Biochemist: The target is phosphatidylethanolamine-binding protein: MSSTAFADGASIPRRYTCDGENVSPPLDFDGVPGDAAELVVLVEDPDAPHGTFVHWVVWGIDPHETALGTGELPSGAEQGRNSFGKRGYGGPCPPKGKSHRYVFSVLAADAKPTLPQGASADDVKRALTGHTAAYGTLTGRYGR

The starting antibody Fv is: VH: QITLKESGPTLVKPTQTLTLTCTFSGFSLDDGMVYVSWIRQPPGKALEWLASINSLDVKFYNPSLKSRLTVTKDTSKNQVVLTMTNMDPVDTATYYCARDEDGGDDYWGQGTLVTVSS VL: DIQMTQSPSSLSTSVGDRVTITCRASQDIKNRLAWYQQKPGKAPKLLIYDATSLHSGVASRFSGSGSGTDFTFTISSLQPEDVATYFCQQRFTSHYTFGQGTKLEIK

Co-folded model of the target and the binder:
Amino acid sequence: MSSTAFADGASIPRRYTCDGENVSPPLDFDGVPGDAAELVVLVEDPDAPHGTFVHWVVWGIDPHETALGTGELPSGAEQGRNSFGKRGYGGPCPPKGKSHRYVFSVLAADAKPTLPQGASADDVKRALTGHTAAYGTLTGRYGR
Amino acid sequence: QITLKESGPTLVKPTQTLTLTCTFSGFSLDDGMVYVSWIRQPPGKALEWLASINSLDVKFYNPSLKSRLTVTKDTSKNQVVLTMTNMDPVDTATYYCARDEDGGDDYWGQGTLVTVSS
Amino acid sequence: DIQMTQSPSSLSTSVGDRVTITCRASQDIKNRLAWYQQKPGKAPKLLIYDATSLHSGVASRFSGSGSGTDFTFTISSLQPEDVATYFCQQRFTSHYTFGQGTKLEIK
């Protein structure tokens, strides 16, 4: 996984954060196995207080999708509940004076999970247990 | 400068509900993912974390007490409120609120002693 | 819940001595550990965060080390004003837990 907005390990532009438009960054997928049934995207902050904080949960992405545009959700994809208590993307928003890592993950599932609308990241991970054919990551940083 | 202050009753009877208010200044809960935590300390004993809340109503509770605890906020007043039901004499403690940042609780109120007795 | 065990529970030593306090977690908490100083009748004060990082305004004689399950807090040369109870806190899980404390006194 990569992005045209930032390099792996680099700063996430303000546009994609709570200090800007608060929209999902563009994402590019490569190396998806030919037997993938769908893609899952997760965005997580492992540096947050009180454990890992979930910023975005997406499933039902066509495995032939090579990219998501800024703020884009492909037809047929579903968004789950993030740790803000909302469905959709919530951008990086670390405490002022602090910098956190934001790990973007794509998981290629070999079977389509059955998930309710508003499922959590934990629900998605449980549904993918034993069904993840491949995965990739992109890590950005953001400090305020 | 950052300050926090606890307010509420200092004496409650067993079975009553305790309500404490944390009023703070020098920061806002709308400053990102900053939490306010409630921590208590029985006389001469260890600190015990109770609950935390942020600007987006993300809440965490001590699992041993979560059935008795509710934390809420009023962002416009810079206040966080703790409610603890069914008080018992073992709940006698100094109650603190603190600013909870990713590395630690970096600013604390002076604390308020709450005594539970009949 | 993660249990935090401090050693020793109390310590009496002389001004100028090196003080060492340990904290052990019941499971791997990475570097998500804080150290606090609490003087009698006062609220705790954050000294060290992320196991090793000195909080702003804290004297350089205080230090922390360790990762995983075993952590050490050190005062390089004890001063009279360091008489206090010291606590560790794990911040790795969603429910923070404190050690039982170490009471430090001067002989």
């Amino acid at each position: 996984m990569s992005s045209t907005a930032f390099a792996d390990g680099a700063s996430i532009p303000r546009r994609y954060t709570c200090d800007g438009e608060n929209v999902s960054p563009p994402l590019d997928f490569d190396g998806v196995p030919g037997d993938a049934a769908e893609l899952v995207v997760l965005v997580e902050d492992p540096d947050a207080p009180h454990g890992t904080f979930v910023h975005w949960v997406v499933w039902g992405i066509d495995p032939h999708e090579t990219a998501l545009g800024t703020g884009e959700l492909p037809s047929g994809a579903e968004q789950g509940r993030n740790s803000f208590g909302k469905r959709g993307y919530g951008g990086p928003c670390p405490p002022k004076g602090k910098s956190h890592r934001y790990v973007f993950s794509v998981l290629a599932a070999d079977a389509k999970p059955t998930l309710p609308q508003g499922a959590s990241a934990d629900d998605v991970k449980r549904a993918l247990t034993g069904h993840t054919a491949a995965y990739g990551t992109l890590t950005g940083r953001y400090g305020r | 400068q950052i300050t926090l202050k606890e307010s509420g009753p200092t004496l409650v009877k067993p079975t009553q509900t305790l309500t404490l208010t944390c009023t703070f200044s020098g920061f806002s809960l709308d400053d990102g993912m900053v939490y306010v935590s409630w921590i208590r300390q029985p006389p001469g004993k260890a600190l015990e974390w109770l609950a935390s809340i942020n600007s987006l109503d993300v809440k965490f509770y001590n699992p041993s007490l979560k059935s008795r605890l509710t934390v809420t906020k009023d962002t416009s007043k810079n206040q966080v409120v703790l409610t603890m039901t069914n008080m018992d004499p073992v709940d006698t403690a100094t109650y603190y609120c603190a600013r909870d940042e990713d590395g630690g609780d970096d600013y604390w109120g002076q604390g308020t002693l709450v005594t539970v007795s009949s | 819940d993660i249990q935090m065990t401090q050693s020793p529970s109390s310590l009496s030593t002389s001004v100028g001595d090196r003080v060492t306090i340990t904290c052990r977690a019941s499971q791997d908490i990475k570097n998500r550990l804080a150290w606090y100083q609490q003087k009698p009748g006062k609220a705790p004060k954050l000294l060290i965060y992320d196991a090793t990082s000195l909080h702003s305004g804290v004297a350089s004689r205080f230090s922390g080390s360790g990762s995983g399950t075993d952590f050490t807090f050190t005062i390089s040369s004890l001063q009279p004003e360091d008489v206090a109870t010291y606590f560790c806190q794990q911040r790795f899980t969603s429910h923070y837990t404190f050690g039982q404390g170490t009471k430090l006194e001067i002989k």

Structural biologist: All the structures and binding outcomes we discuss are computed, not measured.

Biochemist: The first trial is L:S94F, numbering sequentially along each chain, with L: for light, H: for heavy and no prefix for the target. How would you describe its impact on binding?

Structural biologist: Negative, according to the prediction. L:S94, in CDR-L3, rests against target H50 and hydrogen-bonds to it through its own backbone. Phenylalanine may be too bulky for that close approach, though the variant has no reliable pose to check. The starting design remains our reference, the best so far.

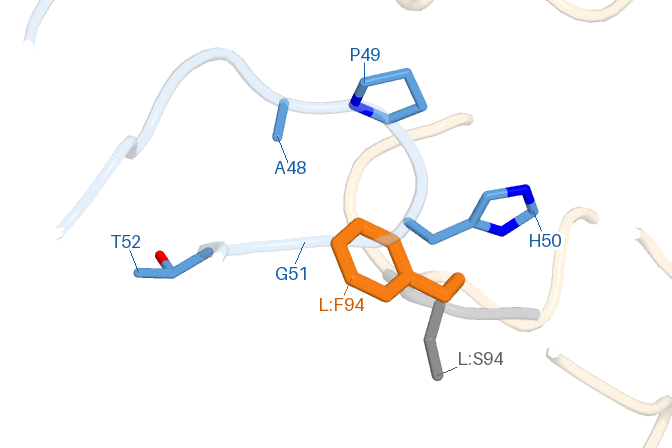
L:S94F is laid onto the earlier pose near target P49, H50 and G51, with the old side chain gray, the new one orange and target residues blue. These views use one predicted model apiece and draw its polar contacts as dashes; the description keeps to bonds found in a majority of the models.

Biochemist: Could H:V34I/L:Y96A cost the binder some of its grip?

Structural biologist: Yes, the predicted grip loosens. In the reference, H:V34 in CDR-H1 touches target P95, while L:Y96 in CDR-L3 lies against H50 and hydrogen-bonds to it. Isoleucine adds a little bulk, and alanine removes both ring and hydroxyl. The new contacts are uncertain, and I can't separate the two effects.

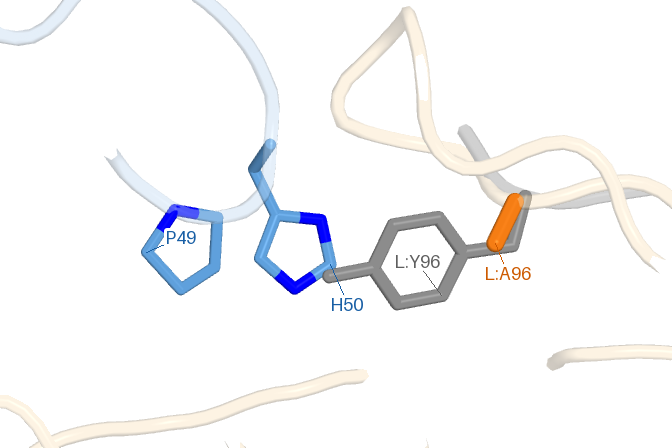
L:Y96A is overlaid on the earlier pose beside target P49 and H50.

Biochemist: True or false: with H:S52N, the binder no longer binds as well as the reference.

Structural biologist: True, it is expected to bind less well. H:S52, in CDR-H2, also touches and hydrogen-bonds to target H50. Asparagine is polar too, but its longer amide may not fit where the small hydroxyl does. That is an inference, since the variant can't be placed with confidence.

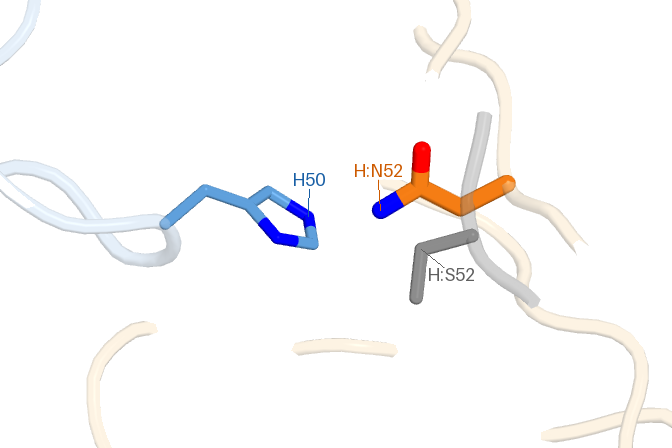
H:S52N is shown with target H50.

Biochemist: Is binding worse or better with H:M33E/L:Y96L?

Structural biologist: Worse, as modelled. H:M33, in CDR-H1, nestles against target F53 and C93 and shares a backbone-to-backbone hydrogen bond with C93. Glutamate brings charge to that nonpolar contact, while leucine lacks the hydroxyl L:Y96 offers H50. Either could hurt, and no dependable structure tells them apart.

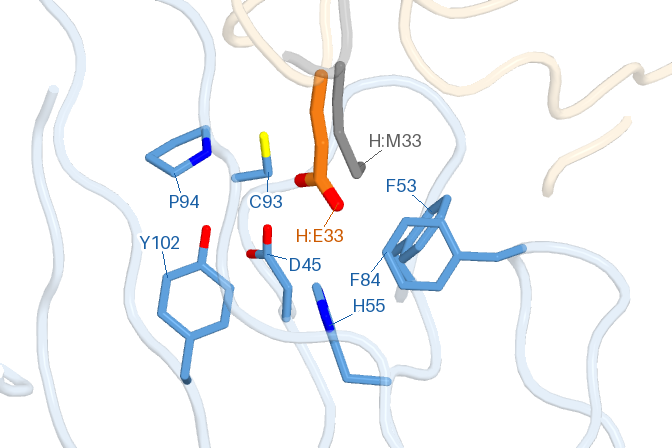
H:M33E appears among target D45, F53, F84 and C93.

Biochemist: What impact does H:G32M have on binding?

Structural biologist: Most likely a negative one, the prediction says. This CDR-H1 glycine only grazes target C93, P94 and R144, so lost contacts explain little. There may be no room for a side chain, or the loop may need glycine's backbone freedom. The variant's position is unresolved.

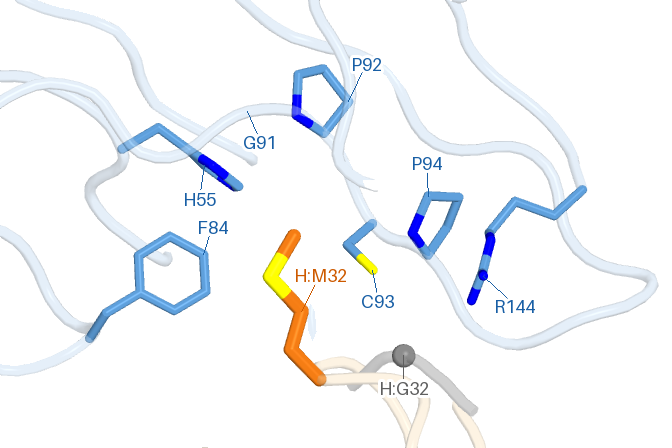
H:G32M is superimposed on the earlier pose near target C93, P94 and R144.

Biochemist: Could L:Y96V loosen the binder's hold?

Structural biologist: Yes, the computed hold weakens, and this time the tyrosine is changed alone. I have no trustworthy pose, but valine is short and its side chain can't hydrogen-bond, so it probably fails to replace the ring and hydroxyl at target H50.

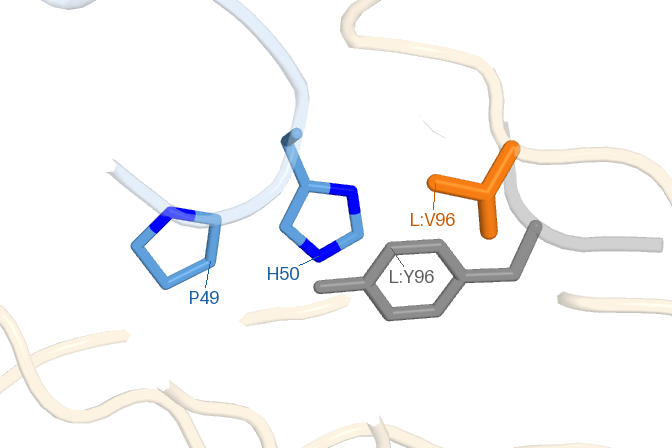
L:Y96V is drawn beside target P49 and H50.

Biochemist: True or false: H:F60Y leaves the design binding less well than the reference.

Structural biologist: False; it is predicted to bind better. This CDR-H2 position leans on target H50 with either ring, and the added hydroxyl shows no hydrogen bond to the target. Elsewhere, L:R32 in CDR-L1 gains one to the backbone of A48, so the benefit may come from a small shift in how the antibody sits. H:F60Y joins the reference.

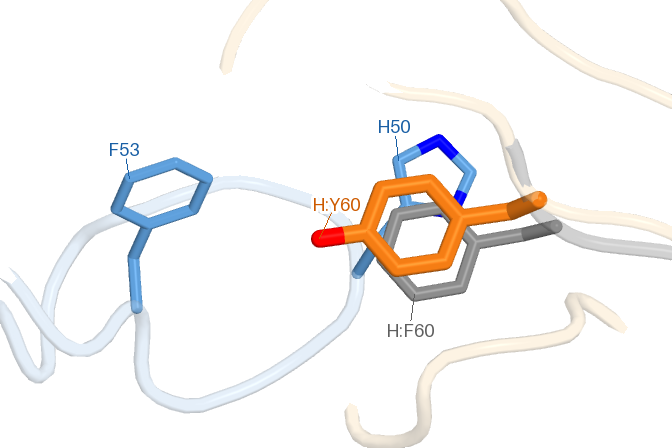
H:F60Y is shown with target H50 and F53.

Biochemist: Does L:Y96F make binding worse or better?

Structural biologist: Worse, by prediction. The tyrosine gives target H50 both packing and a hydrogen bond, and phenylalanine removes only the hydroxyl. Although the new arrangement is uncertain, this suggests that an aromatic ring alone isn't enough here.

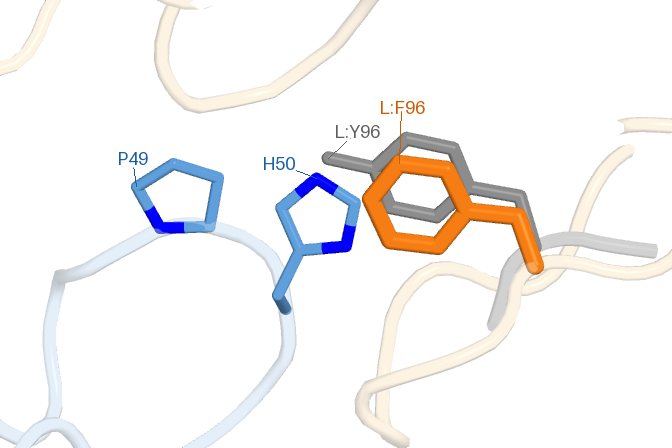
L:Y96F appears next to target P49 and H50.

Biochemist: How would you describe the effect of H:V58P?

Structural biologist: Strongly negative in the model. H:V58, in CDR-H2, sits against target F53 and F84, a natural match for a hydrophobic side chain. Proline restricts the backbone and removes its amide hydrogen, which could distort the loop. No clear binding geometry emerges to confirm that.

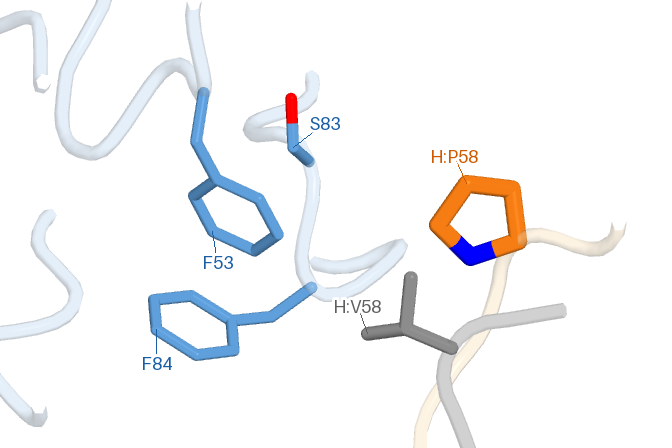
H:V58P is drawn with target F53, S83 and F84.

Biochemist: Could H:Y60L/L:S94K cost some grip?

Structural biologist: Yes, a great deal of the predicted grip. Both original residues touch target H50. Leucine gives up a flat aromatic face, and lysine puts a long, charged chain in place of a compact one. Together they may disrupt the histidine's surroundings, but the pose is unreliable and neither can be singled out.

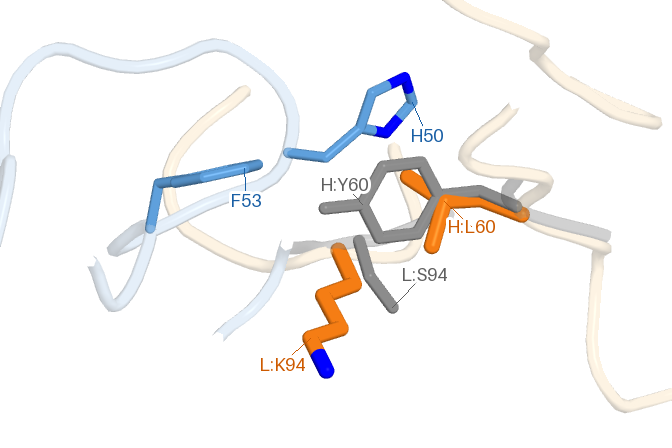
H:Y60L/L:S94K is shown around target H50 and F53.

Biochemist: True or false: with H:M33E alone, the binder falls short of the reference.

Structural biologist: True, its modelled binding is weaker. Methionine contacts target F53, F84 and C93 in the current reference. Glutamate keeps the packing and backbone hydrogen bond with C93, but loses both aromatic partners and comes close to the negatively charged D45. Lost hydrophobic contact and charge repulsion are the likely costs.

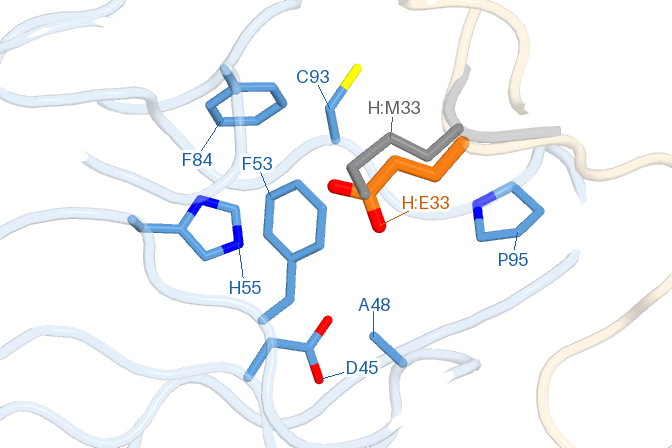
H:M33E is pictured with target D45, F53, F84 and C93.

Biochemist: Is binding worse or better with L:Y96D?

Structural biologist: Far worse, as computed, with no credible pose. Aspartate can accept hydrogen bonds, but has neither tyrosine's reach nor its broad surface against target H50. Taken with valine and phenylalanine, it suggests that this position needs ring and hydroxyl together.

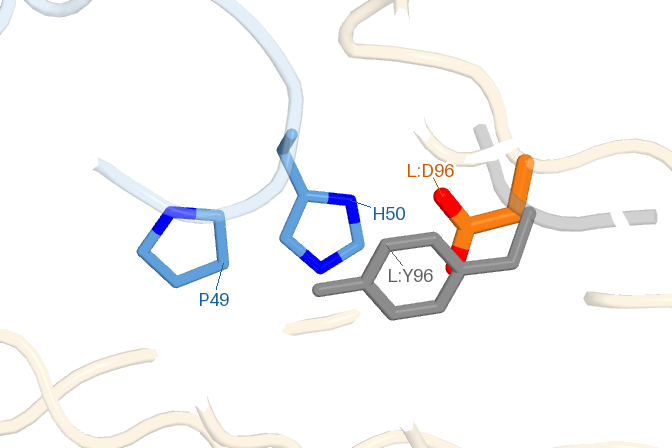
L:Y96D is shown near target P49 and H50.

Biochemist: How would you describe the impact of H:D100N?

Structural biologist: Positive, going by the prediction. This CDR-H3 residue hydrogen-bonds to target H50 as either aspartate or asparagine, so the bond doesn't require a negative charge. Around it, H:M33 picks up P95, and L:R32 and L:Y96 gain hydrogen bonds to the backbone of P49, while L:Y96 loses its bond to H50. The neutral amide may let that target loop settle more favorably. H:D100N is carried forward.

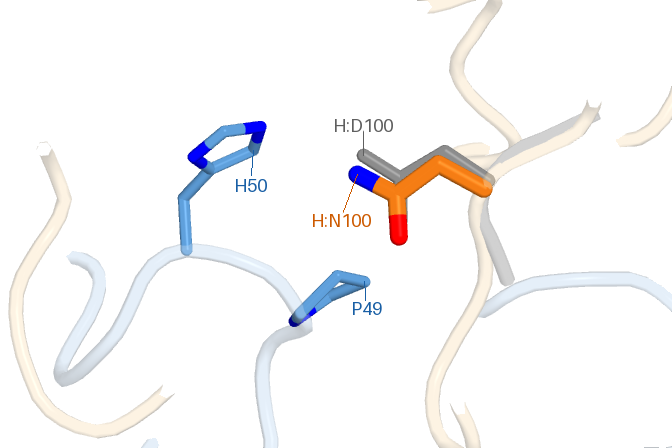
H:D100N appears beside target P49 and H50.

Biochemist: Could H:M33E/H:V58T weaken the hold on the target?

Structural biologist: Yes, the expected hold is much weaker. In this reference, H:M33 lies against target F53 and P95, and H:V58 against F53 and F84. Both substitutions add polarity to a hydrophobic patch, a plausible cause, though the resulting contacts can't be established. Threonine's own share is unknown.

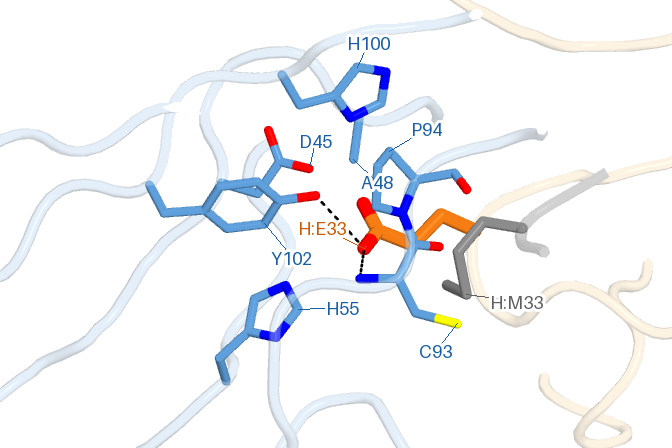
H:M33E is drawn among target D45, H55, C93 and P94.

Biochemist: True or false: with H:L56F, the binder no longer matches the reference in binding strength.

Structural biologist: False, if you mean a loss; predicted binding improves. Leucine at this CDR-H2 position touches target F84, whereas phenylalanine spans F84 and C93, probably covering that nonpolar surface better. The backbone of H:D31 also gains a hydrogen bond to R144, and L:Y96 gains one to the backbone of H50. In exchange, H:M33 and H:V34 let go of P95, and H:V58 of F84. This becomes the reference.

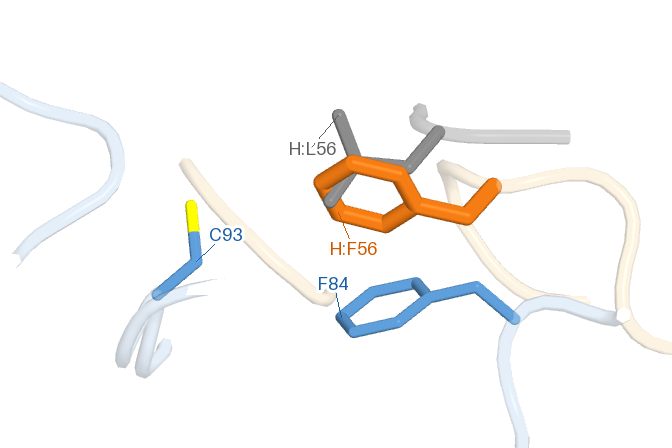
H:L56F is shown with target F84 and C93.

Biochemist: Is binding worse or better with H:N100T/L:S94T?

Structural biologist: Neither; it is computed to be about the same. H:T100 loses asparagine's hydrogen bond to target H50 and only brushes P49 and H50. L:T94 keeps serine's backbone bond to H50 and adds one to the histidine's backbone. H:M33 gains contact with P49, P94 and P95, but H:D31 loses its backbone bonds to K96 and R144, and L:Y96 its bond to the H50 backbone. Gains and losses may cancel, and the reference stays as it is.

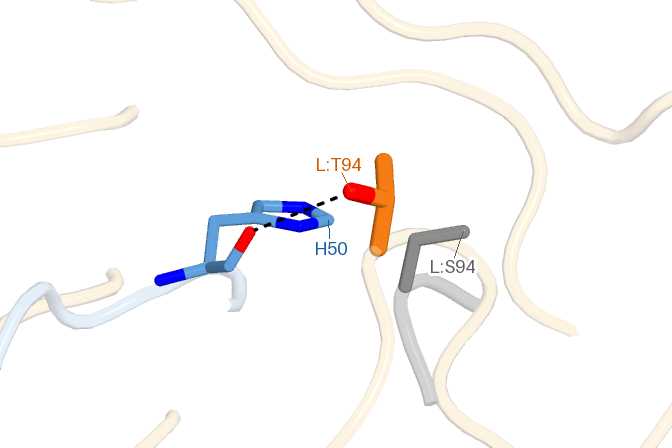
L:S94T is pictured beside target H50.

Biochemist: What is the impact of H:E101D/H:D105F?

Structural biologist: Positive, the model indicates. Both sit in CDR-H3. H:E101 only skims target P49, P95 and K98, while the shorter aspartate forms a salt bridge with K98. Position H:105 has no lasting target contact before or after. L:R32 and L:Y96 gain hydrogen bonds to the P49 backbone, with L:Y96 releasing that of H50. The salt bridge is a plausible explanation, but phenylalanine could act indirectly, so the credit belongs to the pair. Both are kept.

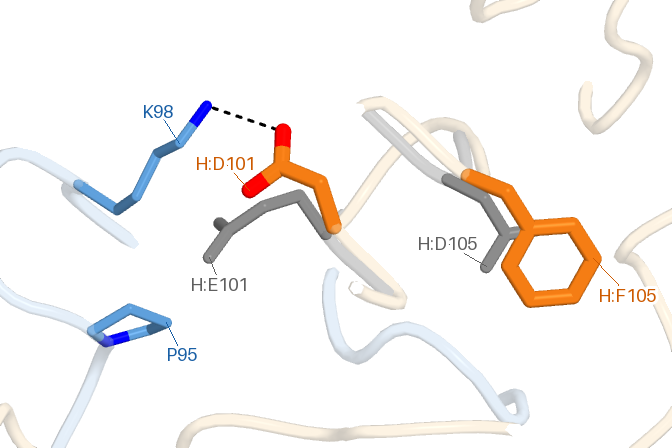
H:E101D/H:D105F is shown with target P95 and K98.

Biochemist: Which design comes out best overall?

Structural biologist: The one carrying H:L56F/H:F60Y/H:D100N/H:E101D/H:D105F. It is predicted to bind far better than the start, with a confidently modelled interface. Its sequence is: VH: QITLKESGPTLVKPTQTLTLTCTFSGFSLDDGMVYVSWIRQPPGKALEWLASINSFDVKYYNPSLKSRLTVTKDTSKNQVVLTMTNMDPVDTATYYCARNDDGGFDYWGQGTLVTVSS VL: DIQMTQSPSSLSTSVGDRVTITCRASQDIKNRLAWYQQKPGKAPKLLIYDATSLHSGVASRFSGSGSGTDFTFTISSLQPEDVATYFCQQRFTSHYTFGQGTKLEIK

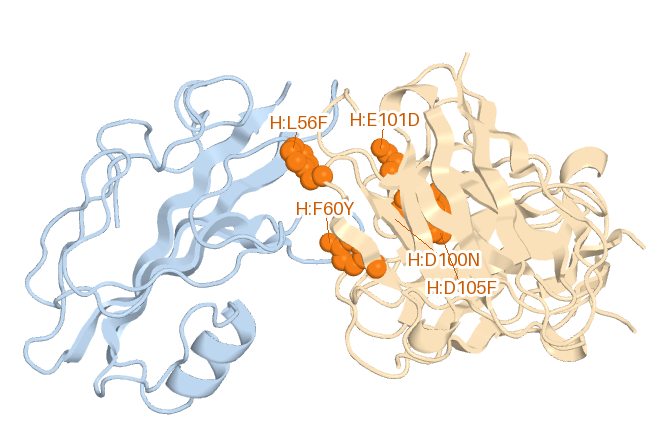
The whole final complex shows the target in pale blue, the binder in pale orange and the side chains that differ from the start as orange spheres.

Biochemist: So what does this target want from a binder?

Structural biologist: The predictions favor enclosing target H50 with aromatics at H:Y35, H:W49, H:Y60 and L:Y96, plus compact, neutral hydrogen-bonding partners at H:S52, H:N100 and L:S94. L:R32 and L:Y96 secure the neighboring target backbone.

They also favor hydrophobic side chains at H:M33, H:F56 and H:V58 over target F53, F84 and C93. Acidic residues suit the polar contacts, with H:D31 beside target K96, H:D101 paired with K98, and H:D102 bonded to target H100.

They disfavor negative charge at H:33 near target D45, proline at H:58, and the larger replacements tried alone at H:G32, H:S52 and L:S94. They also argue for keeping tyrosine at L:96, where even losing the hydroxyl lowers predicted binding.